# Antibody Fv replacements against the JetD C-terminal domain

Target, a Wadjet protein JetD C-terminal domain-containing protein from Microcoleus anatoxicus: MQQTPLYYWGDLDAQGFEILSQFRGYFPQTRSLFMDRTTFDRFFENDEGSVSHVAVALHLTPEEQAGYDLVKEHNWRLEQEKIPQRYVLERLPALLREE

Starting Fv: VH: EVQLVESGGGLVQPGGSLRLSCAASGFTLSTYQMHWVRQAPGKGLEWVASILPIISRISYADSVKGRFTISADTSKNTAYLQMNSLRAEDTAVYYCARNSLDDDGTYIFGFVYWGQGTLVTVSS VL: DIQMTQSPSSLSASVGDRVTITCRASQSSDIEVAWYQQKPGKAPKLLIYSDSNLQSGVPSRFSGSRSGTDFTLTISSLQPEDFATYYCQQEDILPFTFGQGTKVEIK

Backbone model:
């Protein structure tokens, strides 16, 4: 059975992954975009995030959970707006076809 | 043929609101990045806001954050700019424009298609 | 924010002249630049994207290049229809920013 794909892209910080988790609780088919470790490593510029005290289990994939733990532990932030337009648009057609 | 047609401009008092529309034809709006760009009389171009509907990517210039809201109604193939708390410095011609992905999947990063513009005048 | 400083702000030239317009980015970043032509009362028209790629339907006398943070639009032989204002734009890093424009007047 196919479901209509649903995409989420937030800041790569603790709150961004927590919002993804909340969104996935309502829409289990949700796929994160550009919140992966390769994207983070390429564009992270040592920005500080906001401290998170969330302790509940989240609706994250193993890869998303690893990213969450990393940014939460170090209180790091990569704002989605700092990911260049070229990076996003070059990759978007292939990502949409993975359906 | 790709076309973008703006509407909704007019005269409004400071603090007022307007909603601009950008009616798109010749393509399905949901998969293309759409932009609002404004130009004050006699001045240069200023990017205002962008939306890529299929992934819900929205961004704003600092000068309009909290006051303007960009949106799209894919069933009407139309993008919108809701402008609230308008100020005299928001007076401008407002263009909608489309970033591009061509027919063979090669990306064009510039704004390839533009509407004719709609004038917004914020004055007492 | 990446500011795009465009120079000159205006110039006058004769038909046939080689015209060069420069845009400098405020930061050393991996950005690409587009160039637009705008005539009075009209919407901008894309000339060049990704620094040097000529948009379809644009005459070959227009070219773009870059050196570090300096981006250049060149009109190799100015024509009467090239009377316009030209803008550079970076569109990779938010907020997207335009240069302030260069008005080209034909003598």
């Amino acid at each position: 059975m196919q479901q209509t794909p649903l995409y989420y892209w937030g800041d790569l910080d603790a709150q961004g992954f927590e919002i993804l988790s909340q969104f996935r609780g309502y829409f289990p088919q949700t796929r994160s975009l550009f919140m992966d470790r390769t994207t983070f490593d390429r564009f992270f510029e040592n920005d500080e995030g906001s401290v998170s005290h969330v302790a509940v289990a989240l609706h994250l994939t193993p890869e998303e959970q690893a990213g969450y733990d990393l940014v939460k532990e170090h209180n790091w932030r990569l704002e989605q707006e700092k990911i260049p337009q070229r990076y996003v648009l070059e990759r978007l057609p292939a990502l949409l076809r993975e359906e | 043929e790709v076309q973008l047609v703006e509407s909704g401009g007019g005269l409004v008092q400071p603090g007022g609101s307007l909603r601009l529309s950008c009616a798109a034809s010749g393509f399905t709006l949901s998969t293309y990045q759409m932009h609002w760009v404004r130009q004050a009389p006699g001045k240069g171009l200023e990017w205002v806001a962008s939306i890529l509907p299929i992934i819900s990517r929205i961004s704003y210039a600092d000068s309009v954050k909290g006051r303007f809201t960009i949106s799209a109604d894919t069933s009407k193939n139309t993008a919108y700019l809701q402008m609230n708390s308008l100020r005299a410095e928001d007076t401008a011609v407002y263009y909608c424009a489309r970033n591009s992905l061509d027919d063979d999947g090669t990306y064009i990063f510039g704004f390839v298609y533009w509407g004719q513009g709609t004038l917004v005048t914020v004055s007492s | 924010d990446i500011q795009m400083t465009q120079s000159p702000s205006s110039l006058s030239a004769s038909v046939g002249d080689r015209v060069t317009i420069t845009c400098r980015a405020s930061q050393s970043s991996d950005i690409e630049v587009a160039w637009y032509q705008q005539k009075p009362g009209k919407a901008p028209k894309l000339l060049i994207y990704s620094d040097s790629n000529l948009q379809s339907g644009v005459p070959s006398r227009f070219s773009g290049s870059r050196s570090g943070t300096d981006f250049t639009l060149t009109i190799s032989s100015l024509q009467p229809e090239d009377f316009a204002t030209y803008y550079c734009q970076q569109e990779d890093i938010l907020p997207f920013t335009f240069g302030q424009g260069t008005k080209v007047e034909i003598k």

The site comprised helical residues Gln80, Glu81, Gln85, Arg86, Val88, Leu89, Leu92, Pro93 and Leu96, and loop residues Tyr7, Trp9, Leu33, Ile83 and Pro84. Antibody residues are labelled VH or VL and numbered sequentially along each chain; unlabelled residues belong to the target.

All structures and binding effects here were inferred by computation, not observed. Each mutant was made from and compared with the baseline, the best design up to that point.

## VH I54K/F109Q

Against the target, VH I54K/F109Q was predicted to perform about as well as the baseline, which stayed unchanged. In CDR-H2, VH Lys54 lay against Leu96 as isoleucine had, probably through the hydrocarbon part of its side chain. In CDR-H3, VH Phe109 had rested on Arg86, whereas glutamine found no lasting partner. A new contact between VL Ile93 and Pro84 may have offset that loss.

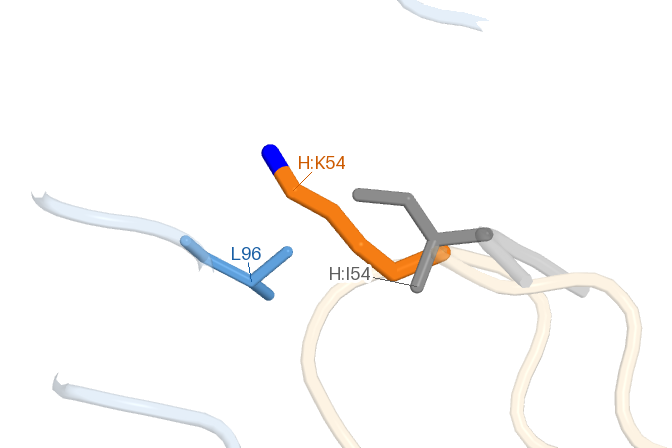
VH I54K beside Leu96, with the old side chain gray, the new one orange and target residues blue. Only one of the repeated predictions is pictured each time, with dashes for its possible hydrogen bonds; the text counts only contacts that most of the models share.

## VL E32I/L94I

VL E32I/L94I stabilized the modelled complex and became the baseline. In CDR-L1, VL Ile32 gave up the glutamate's salt bridge to Arg86 but still leaned on that residue, whose hydrocarbon stem can suit a nonpolar neighbour. In CDR-L3, VL Ile94 kept the leucine's contact with Glu81.

Elsewhere, VH Arg57 gained a hydrogen bond to the Gln80 backbone, VH Phe109 reached Gln85, and VL Ile93 met Pro84. A better overall fit may have outweighed the lost charge pair, though neither replacement could be credited alone.

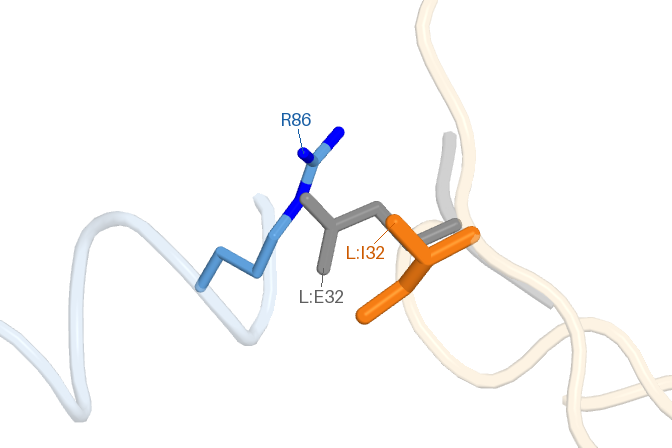
VL E32I beside Arg86.

## VH S59L

Incorporating VH S59L was predicted to boost affinity, and it was carried forward. Serine at this CDR-H2 position had only grazed Glu81, while leucine settled against it. VH Tyr107 also gained contact with Leu92. The larger side chain probably filled spare room along the glutamate's methylene groups, a surface available even on a charged residue.

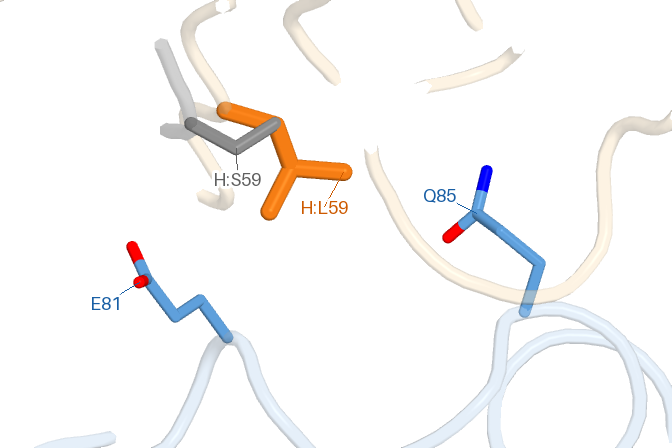
VH S59L with Glu81 and Gln85.

## VH I55F with VL D92S/I94F

With VH I55F and VL D92S/I94F, predicted recognition of the target was far poorer than for the baseline. In CDR-H2, VH Phe55 kept the isoleucine's contacts with Tyr7, Trp9, Leu33 and Leu92 and added Phe34 and Leu95. In CDR-L3, VL Ser92 retained the backbone-to-backbone hydrogen bond with Gln85 but lost the aspartate's other bonds to the Gln85 and Arg86 backbone, along with its packing and salt bridge at Arg86. VL Phe94 stayed against Glu81.

VL Glu91 gained a hydrogen bond to Gln85, but VH Ile54 left Leu96, VH Phe109 left Gln85, and VH Arg57 lost a bond to Gln80. Weakened polar anchoring or crowding by the rings could each have contributed.

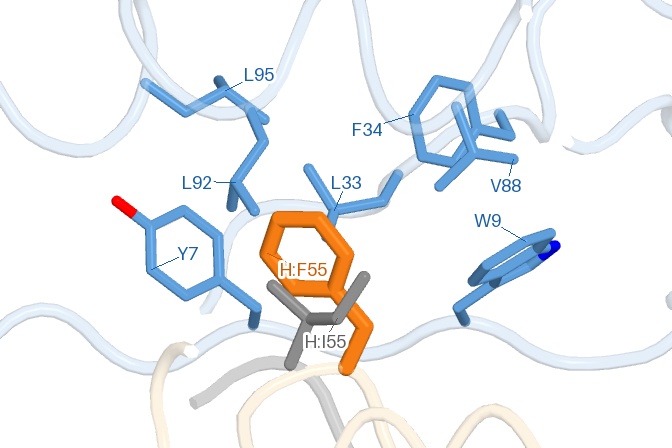
VH I55F among Tyr7, Trp9, Leu33, Phe34, Val88, Leu92 and Leu95.

## VH M34I/I54V

VH M34I/I54V performed on par with the baseline in the predictions and was not kept. Neither methionine nor isoleucine at VH position 34, in CDR-H1, engaged the target consistently. VH Val54 still reached Leu96, suggesting that a shorter branched side chain was enough.

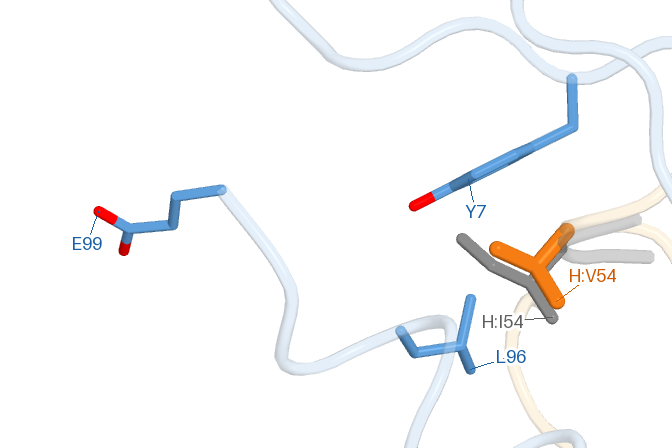
VH I54V with Tyr7, Leu96 and Glu99.

## VH Y32L/I54V

VH Y32L/I54V left the computed stability of the complex about the same, so the baseline stood. VH position 32, in CDR-H1, had no persistent target contact as tyrosine or leucine, and VH Val54 again met Leu96. VH Tyr107 lost Leu92 and Pro93, and VH Phe109 lost Gln85, which suggested some slack in these CDR-H3 contacts.

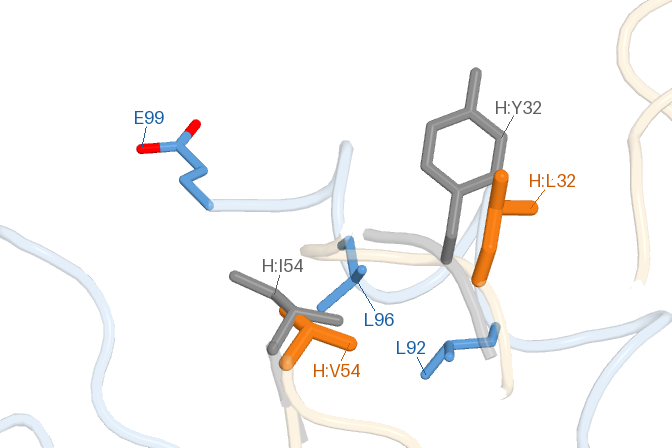
VH Y32L/I54V with Leu92, Leu96 and Glu99.

## VH R57I

Incorporating VH R57I was predicted to reduce affinity sharply. In CDR-H2, VH Arg57 had lain against Trp9 while hydrogen bonding to the backbone of Gln80 and Ile83 and the side chains of Gln80 and Gln85. Isoleucine kept only the Trp9 contact, having no side-chain donors to replace the guanidinium group.

The loss spread: VH Ile55 parted from Trp9, VH Leu59 from Glu81, and VH Tyr107 from Pro93. The arginine's bonds therefore seemed to hold its neighbours in place too.

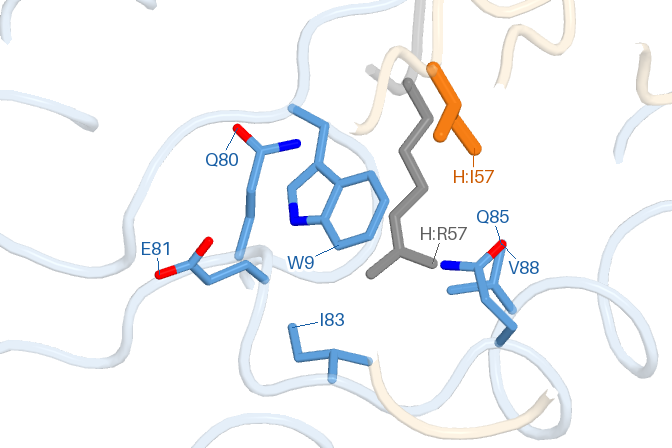
VH R57I with Trp9, Gln80, Glu81, Ile83, Gln85 and Val88.

## VH R57P

In the VH R57P mutant, modelled recognition was much poorer than in the baseline. Proline also touched Trp9 without making any of the arginine's hydrogen bonds, and its ring may have constrained the loop. VH Phe109 picked up Glu90 but lost Gln85, while VH Tyr107 lost Leu92. The missing bonds were the simplest explanation shared with isoleucine.

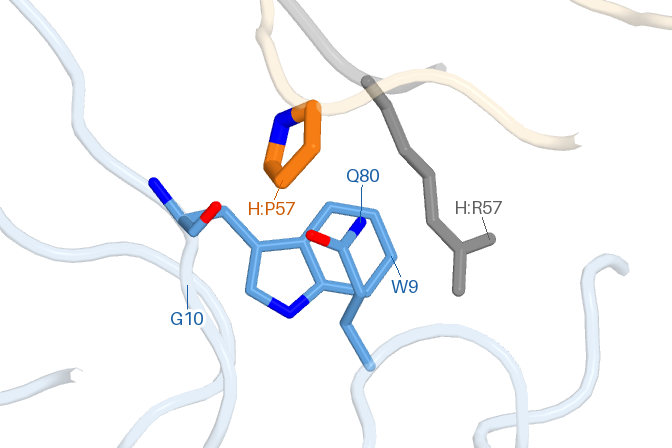
VH R57P with Trp9, Gly10 and Gln80, the old binder overlaid on the new pose.

## VH R57L with VL D30Q

VH R57L with VL D30Q was predicted to perform far worse than the baseline. VH Leu57 made nonpolar contact with Trp9 and Gln80, but the arginine's hydrogen bonds were gone. In CDR-L1, VL Gln30 kept its backbone hydrogen bond to Arg86 and lost the aspartate's salt bridge. Since removing the arginine alone had already been so costly, the value of that salt bridge remained unclear.

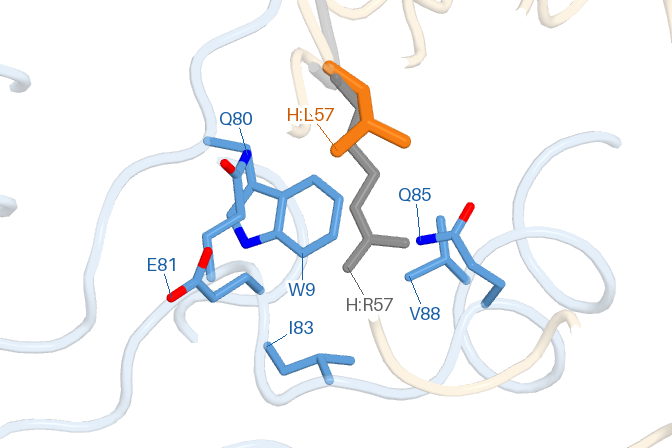
VH R57L with Trp9, Gln80, Glu81, Ile83, Gln85 and Val88.

## VL I32R

VL I32R destabilized the predicted complex relative to the baseline. The new arginine rested against Arg86 as isoleucine had, but brought a positive charge close to it. VH Tyr107 also lost Leu92 and Pro93. Repulsion was the likely cause, as both the acidic and the nonpolar residue had been accommodated here.

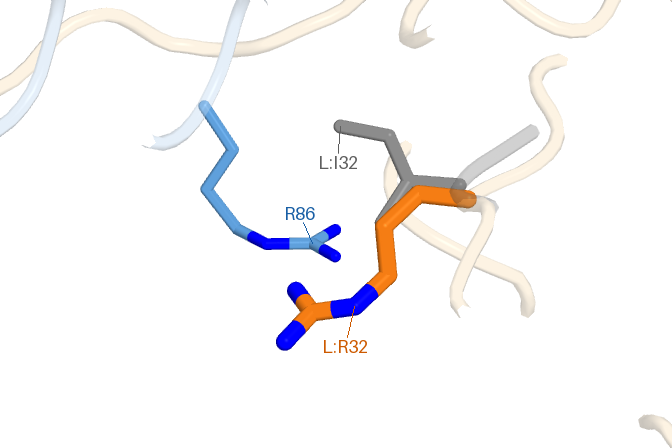
VL I32R beside Arg86.

## VH G105V/Y107D with VL I31W

Incorporating VH G105V/Y107D and VL I31W lowered the expected affinity. In CDR-H3, VH Tyr107 had covered Leu89, Leu92 and Pro93, whereas aspartate held no stable contact. VH Val105 lost the glycine's faint touch on Pro93, and VL Trp31 in CDR-L1 only brushed Arg86, like isoleucine before it. Trading an aromatic ring for a short charged group at a hydrophobic surface was the most plausible cause, although it was not tested alone.

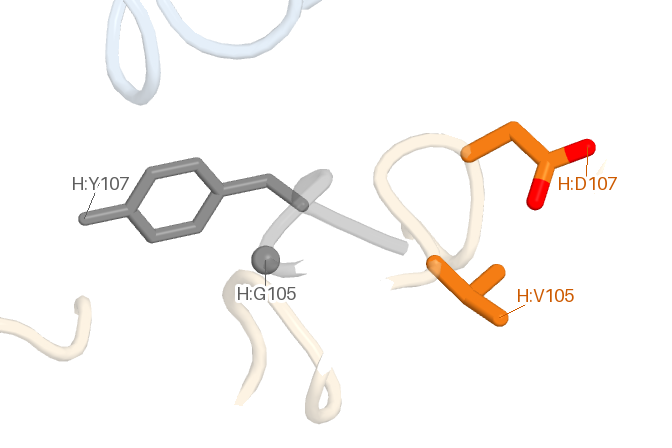
VH G105V/Y107D, with the old binder overlaid on the new pose and no target residue near enough to draw.

## VH Q33Y/I55K/L59K

For VH Q33Y/I55K/L59K, predicted recognition fell far below that of the baseline. The mutant could not be placed reliably on the target, so its contacts were unknown. The replacements removed VH Gln33, which had hydrogen bonded to Gln85 from CDR-H1, and VH Leu59, which had lain against Glu81. They also put a charge where VH Ile55 had sat among Tyr7, Trp9, Leu33 and Leu92. Burying lysine there would probably be costly, but any of the three could have contributed.

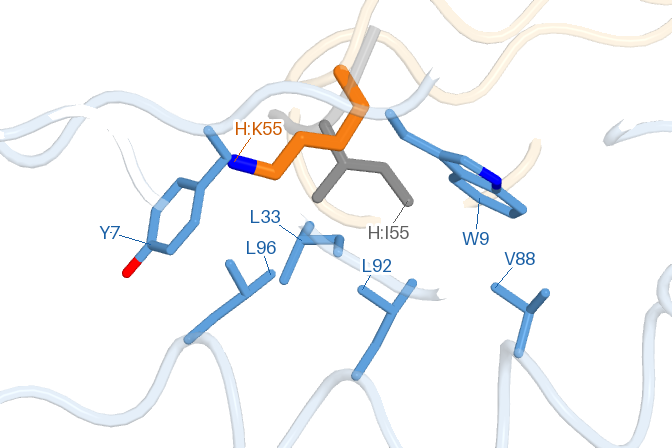
VH I55K with Tyr7, Trp9, Leu33, Val88, Leu92 and Leu96.

## VH R57P/Y107L

Against the target, VH R57P/Y107L performed far worse than the baseline in the modelling, and no dependable binding arrangement emerged. It lacked both the arginine that had bonded to Gln80, Ile83 and Gln85 and the tyrosine that had spanned Leu89, Leu92 and Pro93. VH R57P had been very damaging alone, so little could be inferred about the leucine.

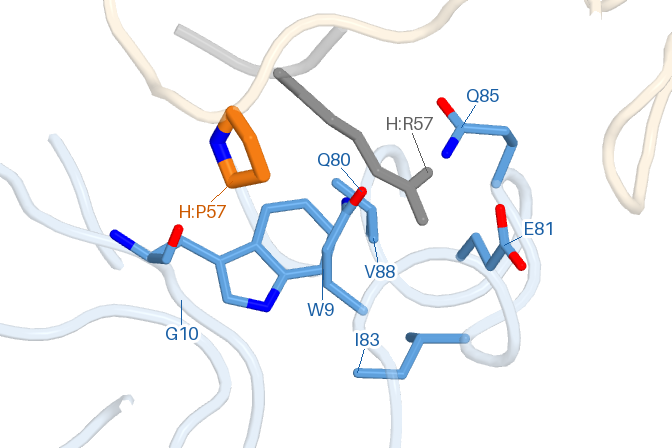
VH R57P with Trp9, Gly10, Gln80, Glu81, Ile83, Gln85 and Val88.

## VH F109L

VH F109L left the modelled complex about as stable as the baseline and was not adopted. Leucine met Gln85, Arg86 and Leu89 just as phenylalanine had. Aromaticity appeared unnecessary at this CDR-H3 position.

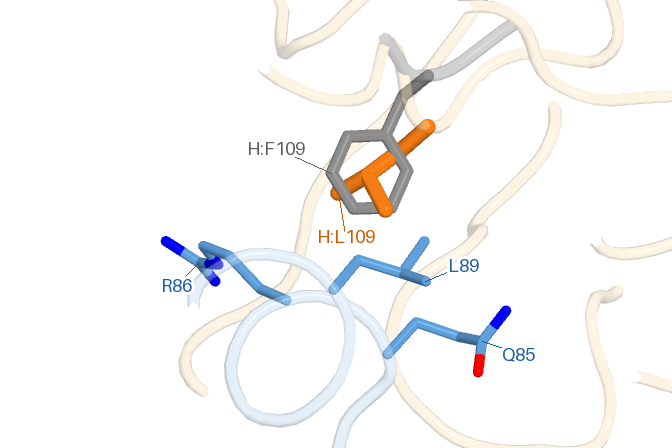
VH F109L with Gln85, Arg86 and Leu89.

## VH S56G with VL I31D/F96L

Incorporating VH S56G and VL I31D/F96L was predicted to raise affinity, and this mutant became the baseline. VH position 56, in CDR-H2, had no regular target contact before or after. VL Asp31 lost the isoleucine's marginal contact with Arg86, and VL Leu96 in CDR-L3 only skimmed Gln85, where phenylalanine had sat firmly. VL Ile94 gained Gln85, while VL Asp92 lost its salt bridge to Arg86.

These contacts did not explain the improvement. Glycine may have eased the loop conformation, or aspartate may have complemented Arg86 from a distance, but no replacement was isolated.

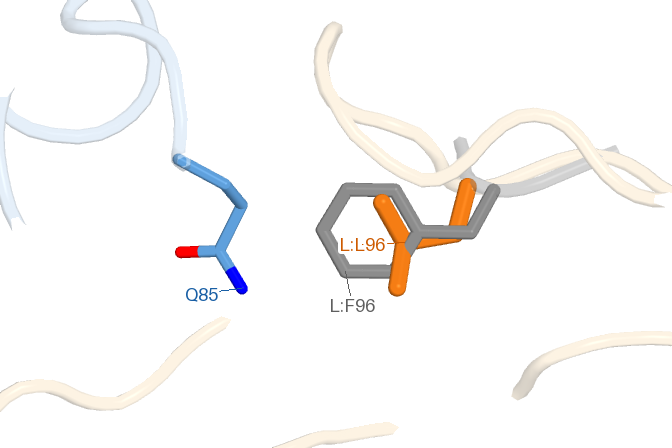
VL F96L beside Gln85.

## VH T28S/I55V with VL E91S

With VH T28S/I55V and VL E91S, computed recognition was poorer than for the baseline. VH Val55 kept Trp9 and Leu33 but, unlike isoleucine, fell short of Leu92. VH position 28, in CDR-H1, still had no stable target contact, and VL position 91, in CDR-L3, stayed only marginally in touch with Gln85.

VH Leu52 gained Leu92 and VL Asp92 recovered its salt bridge to Arg86. However, VH Arg57 and the VH Ile58 backbone each lost a hydrogen bond to Gln80, and VH Phe109 left Gln85. An underfilled hydrophobic patch may have loosened CDR-H2, though the other replacements could have played a part.

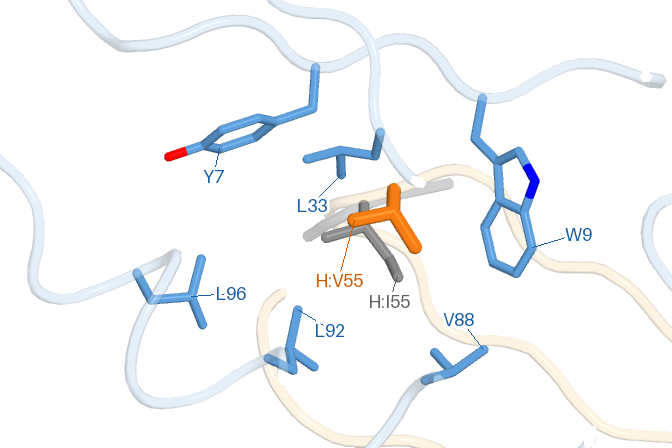
VH I55V with Tyr7, Trp9, Leu33, Val88, Leu92 and Leu96.

## VH I54V

VH I54V was predicted to perform on par with the baseline, which was retained. Valine preserved the Leu96 contact, supporting the view that isoleucine's extra carbon added little here.

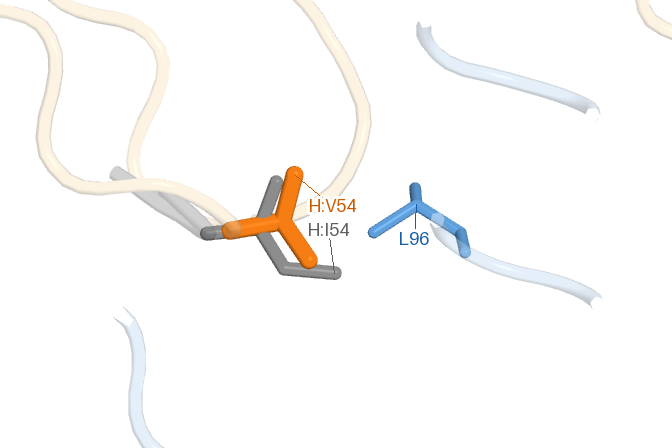
VH I54V beside Leu96.

## Resulting design

The best design carried VH S56G/S59L and VL I31D/E32I/L94I/F96L. It was predicted to bind far better than the starting Fv, with a confidently modelled interface.

Its sequence was: VH: EVQLVESGGGLVQPGGSLRLSCAASGFTLSTYQMHWVRQAPGKGLEWVASILPIIGRILYADSVKGRFTISADTSKNTAYLQMNSLRAEDTAVYYCARNSLDDDGTYIFGFVYWGQGTLVTVSS VL: DIQMTQSPSSLSASVGDRVTITCRASQSSDDIVAWYQQKPGKAPKLLIYSDSNLQSGVPSRFSGSRSGTDFTLTISSLQPEDFATYYCQQEDIIPLTFGQGTKVEIK

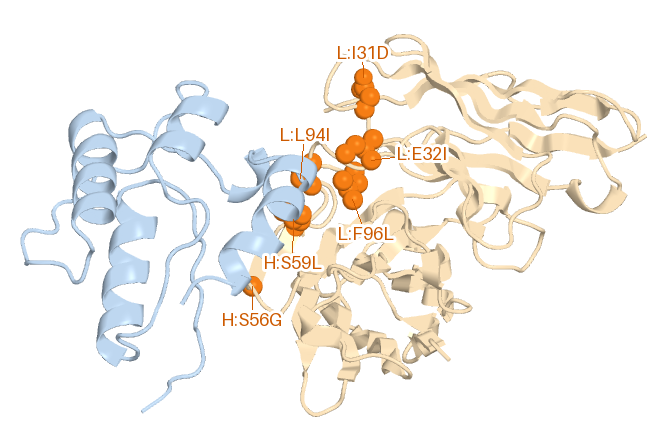
The final complex, with the target pale blue, the binder pale orange and side chains that differ from the start as orange spheres.

## What the predictions favored

Above all, the predictions favored arginine at VH position 57, lying against Trp9 and hydrogen bonding to Gln80, Ile83 and Gln85. Every nonpolar substitute fared far worse. VH Gln33, the VH Ile58 backbone and VL Asp92 supplied further hydrogen bonds to Gln80, Gln85 and Arg86, though their individual worth was not established.

Around this polar core, the better designs had isoleucine at VH position 55 for Trp9, Leu33 and Leu92, and tyrosine at VH position 107 for Leu89 and Leu92. Mutants with a larger, smaller or charged residue at the former, or aspartate or leucine at the latter, all did worse, always alongside other replacements. VH position 54 accepted valine and VH position 109 leucine, with no predicted gain.

Charged target residues did not always need an opposite charge beside them. Leucine at VH position 59 was favored over serine against Glu81, and the best design set VL Ile94 against Glu81 and VL Ile32 against Arg86. The predictions argued most clearly against a positive charge at VL position 32 and against trading the hydrogen bonds of VH Arg57 for nonpolar contact.